Target, a DUF4286 domain-containing protein from Pseudomonadota: MSAPRADTAGDVAGAIYEVNLDLDAAIADDYLAWLREHIAQICALPGFLGATLHLVADPLAEPGRRALCVQYRLRDQAALDDYLRDHAPRLRADGMARFGGKFSASRRILHPIAN

Starting design, a 94-residue minibinder: SVEEEIDKLYKKAEKVAKKYVEAYYSGKASSNVFKELEKQLAEIRKQLVKLAKENGVKLPFYIFEFKGETYYIVVDDSLRLYNDNGKLLAEVKN

Here is the predicted structure of the unmutated complex.
């Protein structure tokens, strides 16, 4: 166990916004290139602490599909609520205009629990 | 203004799209219900595309709320209706 450093409340993620993406393999490379820019734009918004982009290793995607997972780290739920209200519809619409019908998304919101 | 005319057409599309969403998730609507709603959406698409072309403007995305969910209308070579998870609910071209 490393000694914890003193952090402000703004440095610790109070919420994780997890986006699971199931992509048509035919557009997966193009989607990933766009997604990197998309993540960068989102992480520049107030309340975002960063994000991690993953290939899903298990379960394996079905043939012809590619599975990705983005976990965005938010300061707290209120910051996530602001994002969902003020920005998410516009940013989702951009992805739908480019790749609609070739991907699907599912989402979870995670809060840390003490222990 | 052109912007106001576009908004009026999108609001018409929203009314039709809400009926489409209800029919889609009811599990009970006949194919004729969907065909009629799609015909109405196709007509609105034609009007939007004509208005945009005549005035040299690009059509914005249209976003609406319905029964606690967000939906998206995208218009270019087709009019497409998506739910918030990226599922294509309707597509019309003419």
């Amino acid at each position: 166990m490393s000694a914890p450093r003193a952090d402000t409340a703004g440095d610790v993620a109070g919420a994780i916004y997890e986006v699971n993406l199931d992509l048509d393999a035919a557009i997966a490379d193009d989607y990933l290139a766009w997604l990197r820019e998309h993540i960068a734009q989102i992480c520049a918004l107030p309340g975002f602490l960063g994000a991690t982009l993953h290939l899903v290793a298990d379960p394996l995607a079905e043939p012809g599909r590619r599975a990705l997972c983005v976990q965005y780290r938010l300061r707290d739920q209120a910051a996530l609520d602001d994002y969902l209200r003020d920005h998410a519809p516009r940013l989702r619409a951009d992805g739908m205009a480019r790749f609609g019908g070739k991907f699907s998304a599912s989402r979870r919101i995670l809060h840390p629990i003490a222990n | 203004s052109v912007e106001e005319e576009i908004d009026k057409l999108y609001k018409k599309a929203e009314k039709v799209a809400k009926k489409y969403v209800e029919a889609y998730y009811s599990g009970k609507a006949s194919s004729n219900v969907f065909k009629e709603l799609e015909k109405q959406l196709a007509e609105i698409r034609k009007q939007l595309v004509k208005l945009a072309k005549e005035n040299g403007v690009k059509l914005p995305f249209y976003i609406f709320e319905f029964k606690g969910e967000t939906y998206y209308i995208v218009v270019d070579d087709s009019l497409r209706l998506y739910n918030d998870n990226g599922k294509l609910l309707a597509e019309v071209k003419n």

The site on the target comprises a helical stretch from Pro89 to Ala97, a loop through Gly100 and Gly101, and a strand from Phe103 to Arg107. The binder faces it with three strands and nearby loops. All structures and binding changes here are computed predictions, not measurements. Each candidate is built on and compared with the template, the best design so far.

## Candidate 1

I63Y+Y72Q replaces two strand residues: Ile63, which rests on target Pro89, and Tyr72, which spans target Pro89, Arg92, Ala93 and Met96. The binder with these swaps is predicted to underperform the template severely. No reliable complex emerges. Losing the broad ring at 72 may be responsible, but the swaps are not tested separately.

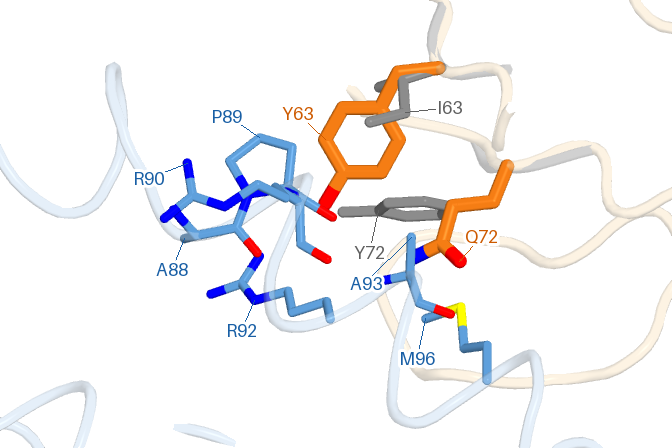
I63Y+Y72Q overlaid on the template's pose near target Pro89, Arg92, Ala93 and Met96, with old side chains gray, new ones orange and target residues blue. In every panel, a dashed line is a polar contact in that particular model; the text follows the consensus of the predictions, so the two can differ.

## Candidate 2

G86W alters a loop glycine that grazes target Met96, Gly101 and Phe103. Predicted affinity declines steeply from the template's. The binder cannot be placed with confidence, suggesting that the loop lacks room for an indole or needs glycine's backbone freedom.

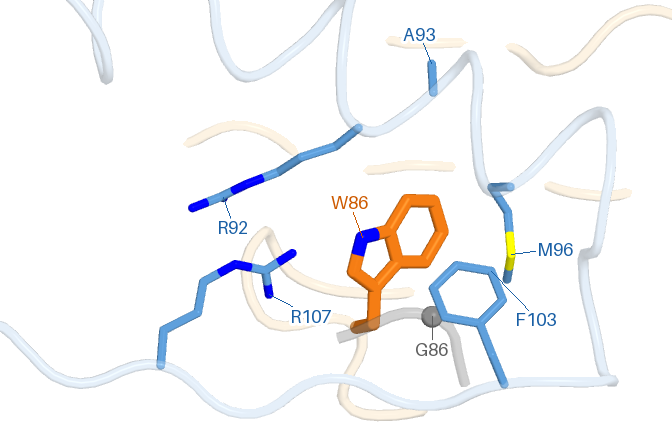
G86W near target Met96, Phe103 and Arg107.

## Candidate 3

R80P+D84P replaces Arg80, a third-strand residue skimming target Ala97, and loop residue Asp84, which forms a salt bridge with target Arg92 and a backbone hydrogen bond to target Arg107. As a variant of the template, it is modelled as a far weaker binder. Its placement is uncertain; the prolines may distort the backbone, and the acidic partner for Arg92 is gone.

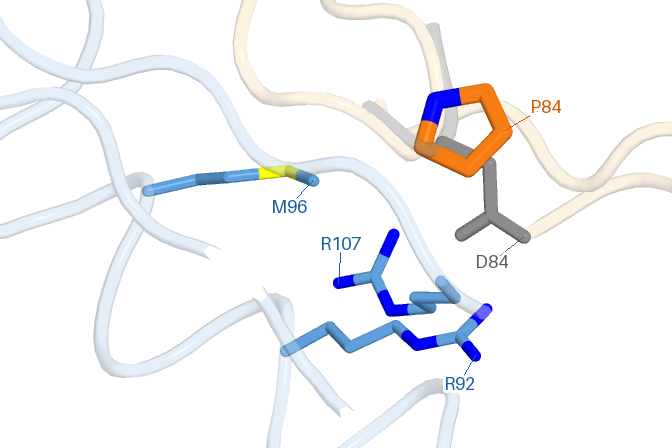
D84P beside target Arg92, Met96 and Arg107.

## Candidate 4

V74L lengthens a second-strand residue lying against target Ala97. By prediction, the swap is likely a wash, and it is not kept. Leucine meets the same alanine, while binder Phe61 loses touch with target Asp94. The extra carbon appears tolerated but unhelpful.

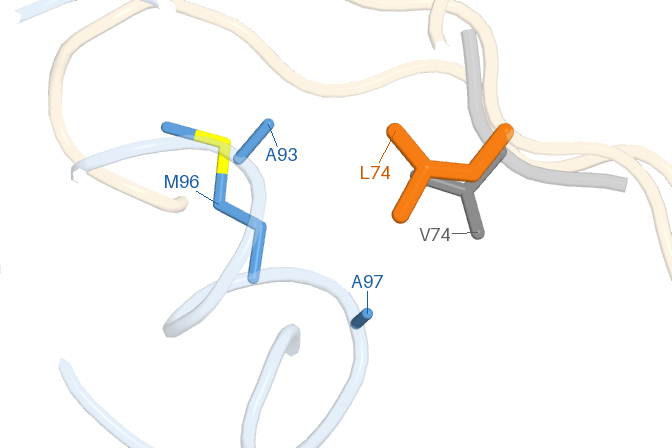
V74L facing target Ala93, Met96 and Ala97.

## Candidate 5

Y82L changes the third-strand tyrosine covering target Met96 and Gly100. Against the template, predicted binding is far stronger, and this candidate becomes the template. Leu82 keeps both contacts. Elsewhere, binder Ile63 reaches target Ala93, binder Val74 reaches target Met96, and binder Arg80 hydrogen-bonds to the backbone of target Ala97. A smaller hydrophobic side chain probably lets the sheet settle closer to the helix.

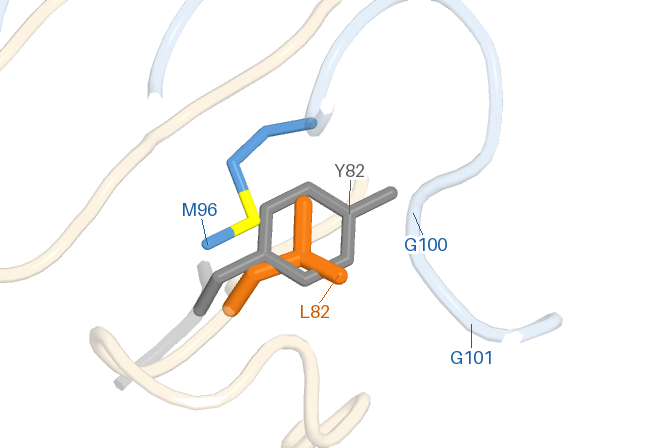
Y82L beside target Met96, Gly100 and Gly101.

## Candidate 6

D84R+N85L replaces the aspartate paired with target Arg92 and its loop neighbour Asn85, which contacts target Ala105 and hydrogen-bonds to target Arg107. The resulting binder is expected to fall far short of the template. Leu85 retains the backbone pairing with Ala105 but loses the bond to Arg107, while Arg84 brings positive charge near both target arginines. Repulsion plausibly contributes.

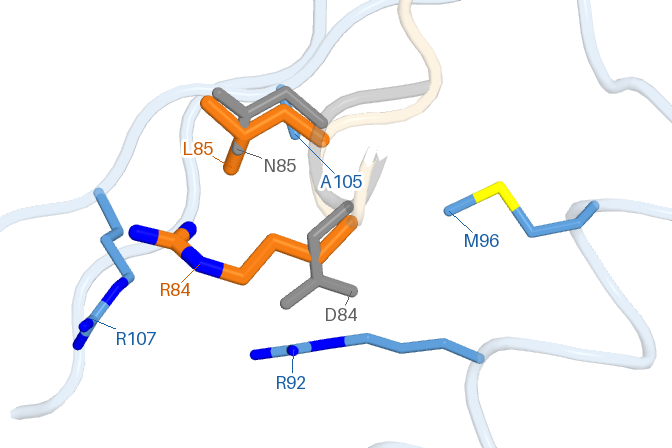
D84R+N85L near target Arg92, Ala105 and Arg107.

## Candidate 7

Y72V shrinks the second-strand residue lying across target Pro89, Arg92, Ala93 and Met96. Computed affinity drops far below the template's. Valine reaches only Ala93 and Met96, and binder Val74 and Asp84 also lose packing. It seems too short to cover this helical face.

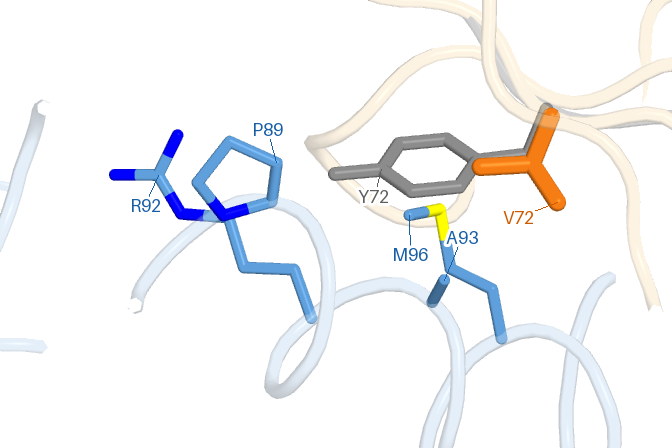
Y72V against target Pro89, Arg92, Ala93 and Met96.

## Candidate 8

F61A+I63G trims loop residue Phe61, now touching target Ala93, and first-strand Ile63, touching target Pro89 and Ala93. This variant is predicted to be a weaker binder than the template. Ala61 still meets Ala93, but Gly63 makes no lasting contact, and binder Arg80 loses its bond to target Ala97. Reduced hydrophobic coverage is a reasonable explanation.

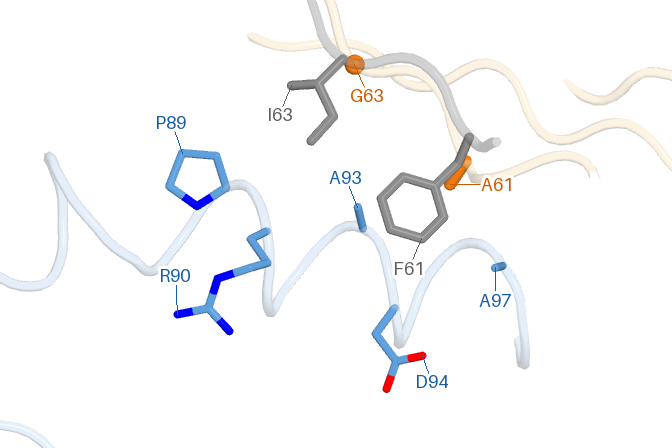
F61A+I63G near target Pro89, Ala93 and Ala97.

## Candidate 9

R80F replaces the arginine that now hydrogen-bonds to the target backbone at Ala97 and Gly100. The prediction makes it a likely major setback. No dependable binding arrangement is found, perhaps because phenylalanine cannot donate hydrogen bonds to the carbonyls at the helix end.

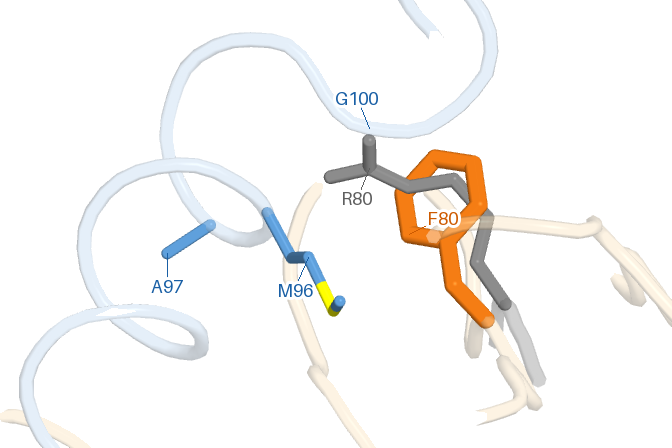
R80F beside target Met96, Ala97 and Gly100.

## Candidate 10

Y72W enlarges the ring resting on target Pro89, Arg92, Ala93 and Met96. Versus the template, modelled binding is much weaker. Tryptophan misses Pro89, and binder Ile63, Val74 and Asp84 each lose some packing. With valine also disfavoured, the position appears to need tyrosine's particular size and shape.

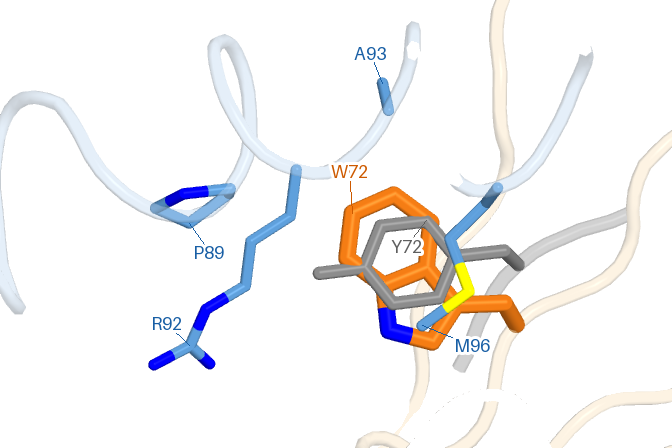
Y72W against target Pro89, Arg92, Ala93 and Met96.

## Candidate 11

D84W exchanges the loop aspartate that engages target Arg92 and Arg107. The binder with D84W is predicted to underperform the template. The indole lies against both arginines, but the salt bridge and backbone hydrogen bond disappear. Packing apparently cannot fully replace these polar interactions.

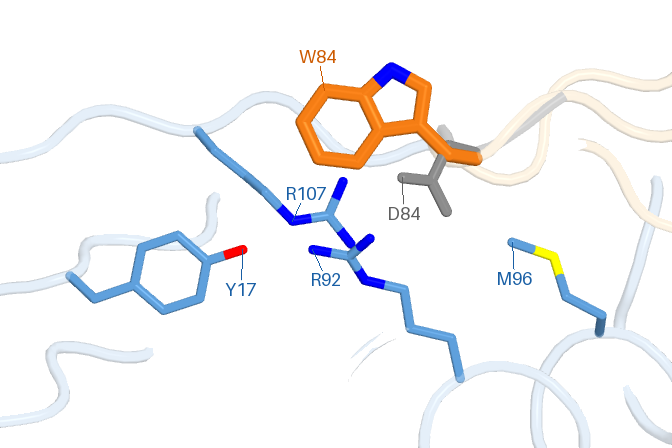
D84W near target Arg92, Met96 and Arg107.

## Candidate 12

L88A shortens a loop residue that only brushes target Gly101. Expected affinity shows no real departure from the template, which stays unchanged. Alanine remains in marginal contact, and binder Thr70 picks up target Pro89. Binder position 88 seems peripheral.

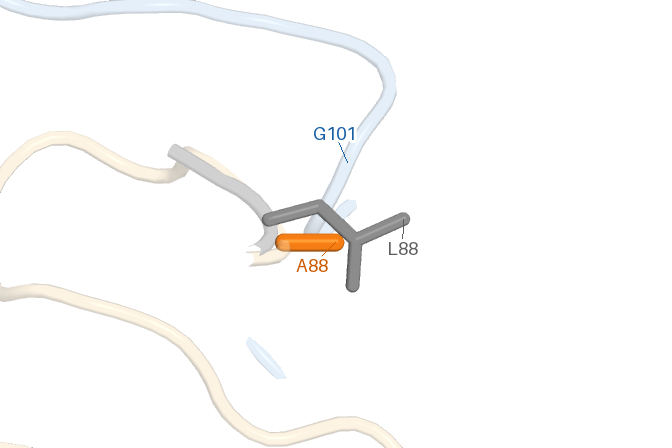
L88A near target Gly101.

## Candidate 13

F61Y+I63F changes Phe61, on target Ala93, and Ile63, on target Pro89 and Ala93. This variant is modelled as a stronger binder and becomes the template. Tyr61 spreads over target Ala93, Asp94 and Ala97 and hydrogen-bonds to Asp94, while Phe63 covers target Pro89 and Arg90. Wider coverage of the helix probably helps, though this comparison credits neither swap alone.

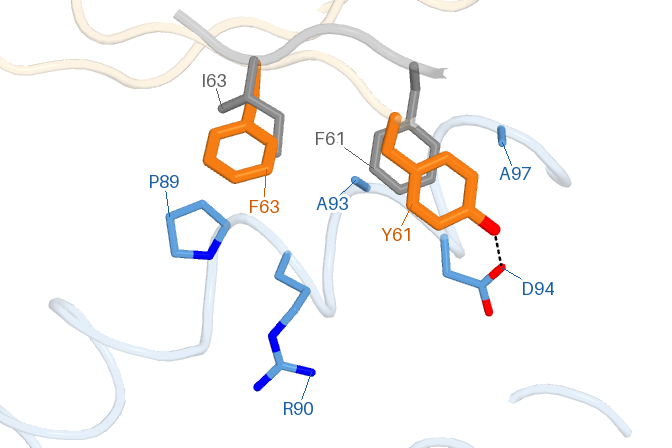
F61Y+I63F along target Pro89, Arg90, Ala93, Asp94 and Ala97.

## Candidate 14

T70M+L82S alters second-strand Thr70, next to target Pro89, and Leu82, on target Met96 and Gly100. The pair is likely a large setback for predicted binding. Met70 keeps its proline contact, but Ser82 no longer reaches Gly100, and binder Val74, Arg80 and Asn85 lose interactions. A small polar residue may be a poor partner for the target's methionine, although a cost from Met70 cannot be excluded.

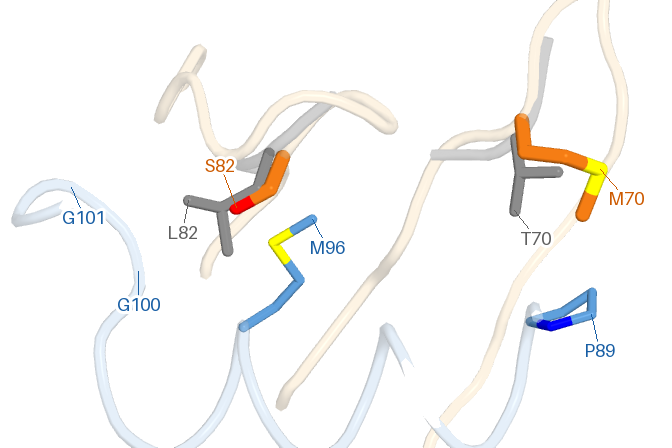
T70M+L82S near target Pro89, Met96 and Gly100.

## Candidate 15

L82S+D84V replaces the leucine on target Met96 and Gly100 and the aspartate paired with target Arg92. Relative to the template, computed binding is far weaker. Ser82 scarcely reaches Met96, and Val84 keeps its packing and backbone bond but cannot form a salt bridge. Hydrogen bonds to target Gly100 and Gly101 also vanish. Lost hydrophobic contact and lost charge pairing may both matter.

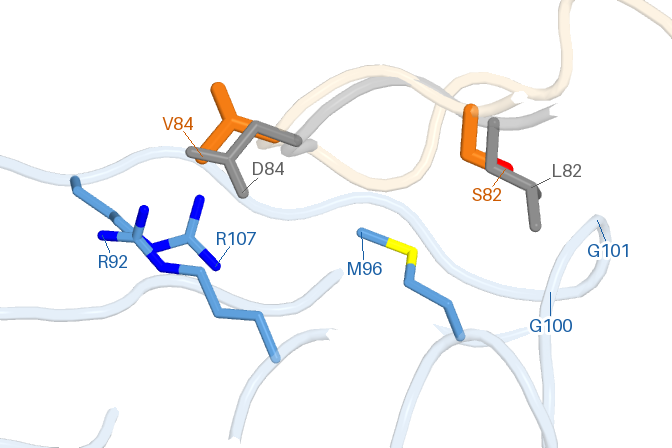
L82S+D84V near target Arg92, Met96, Gly100 and Arg107.

## Candidate 16

Y61V+N85D changes Tyr61, on target Ala93, Asp94 and Ala97, and Asn85, bonded to target Ala105 and Arg107. The binder with both swaps is predicted to roughly match the template and is not carried forward. Val61 touches only Ala93, while Asp85 keeps the backbone pairing and forms a salt bridge with Arg107. A gain may offset a loss, or both effects may be small.

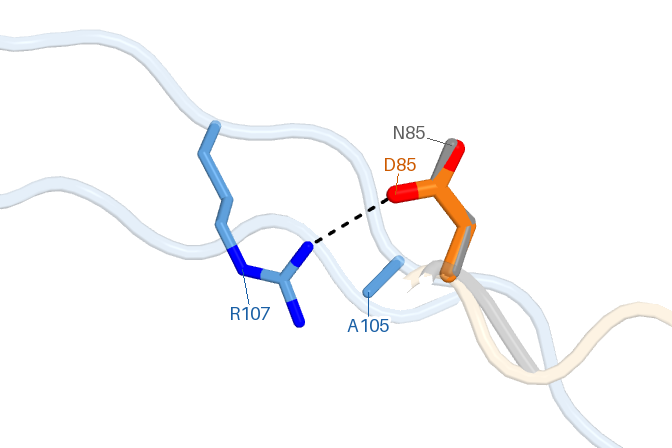
N85D beside target Ala105 and Arg107.

## Candidate 17

N85L+G86M replaces loop residues whose backbones pair with target Ala105 and Gly101, respectively. Modelled affinity falls sharply from the template's. No trustworthy complex results. Leu85 was compatible with a defined complex in candidate 6, so crowding at 86 is a plausible but unproven cause.

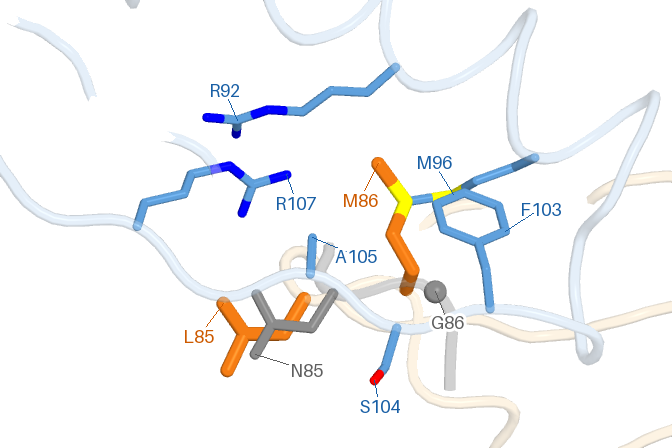
N85L+G86M near target Met96, Phe103, Ala105 and Arg107.

## Candidate 18

F63I restores isoleucine where phenylalanine covers target Pro89 and Arg90. As a variant of the template, it is expected to bind more weakly. Ile63 reaches only Pro89, and binder Tyr61 loses its hold on target Asp94 and Ala97. Phe63 thus appears to contribute directly and perhaps also by positioning Tyr61.

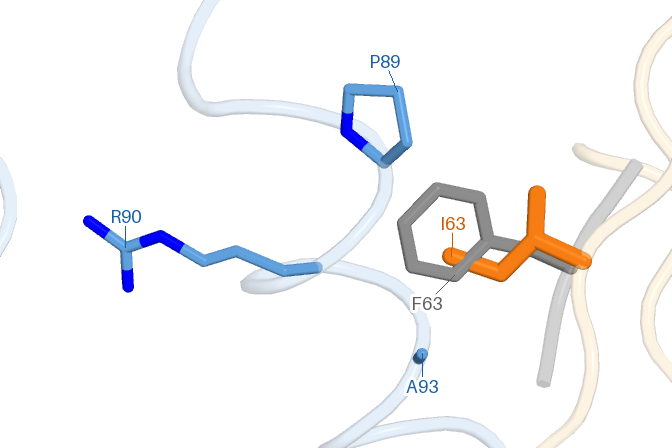
F63I beside target Pro89, Arg90 and Ala93.

## Final design

The best-ranked design carries F61Y+I63F+Y82L and is predicted to bind far better than the start, with a confidently modelled interface.

Final sequence: SVEEEIDKLYKKAEKVAKKYVEAYYSGKASSNVFKELEKQLAEIRKQLVKLAKENGVKLPYYFFEFKGETYYIVVDDSLRLLNDNGKLLAEVKN

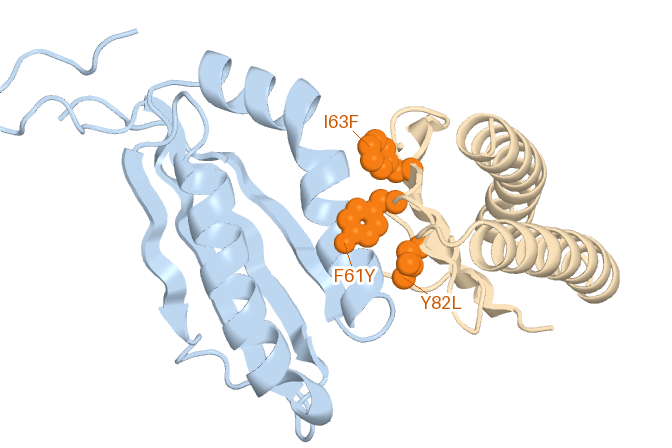
The final complex, with the target pale blue, the binder pale orange and the side chains changed by F61Y+I63F+Y82L as orange spheres.

## What the target wants

The predictions favour closely fitted, largely hydrophobic coverage of the target helix. On the binder, this means tyrosine at 72 across the helical face, phenylalanine at 63 over target Pro89 and Arg90, and a medium aliphatic residue, leucine, at 82 against target Met96 and Gly100. Binder Tyr61 adds a hydrogen bond to target Asp94, though its separate value is unresolved. Position 74 accepts valine or leucine, and 88 accepts leucine or alanine.

Around this patch, the predictions favour polar partners on the binder: arginine at 80 for the target's backbone carbonyls, aspartate at 84 for target Arg92, asparagine or possibly aspartate at 85 for target Arg107, and glycine at 86 beside target Gly101. They argue against valine or tryptophan at 72, bulk at 86, and aromatic replacements for the charges at 80 and 84. Serine at 82, positive charge at 84, leucine at 85 and prolines at 80 and 84 also look best avoided, although each was tested only alongside another swap.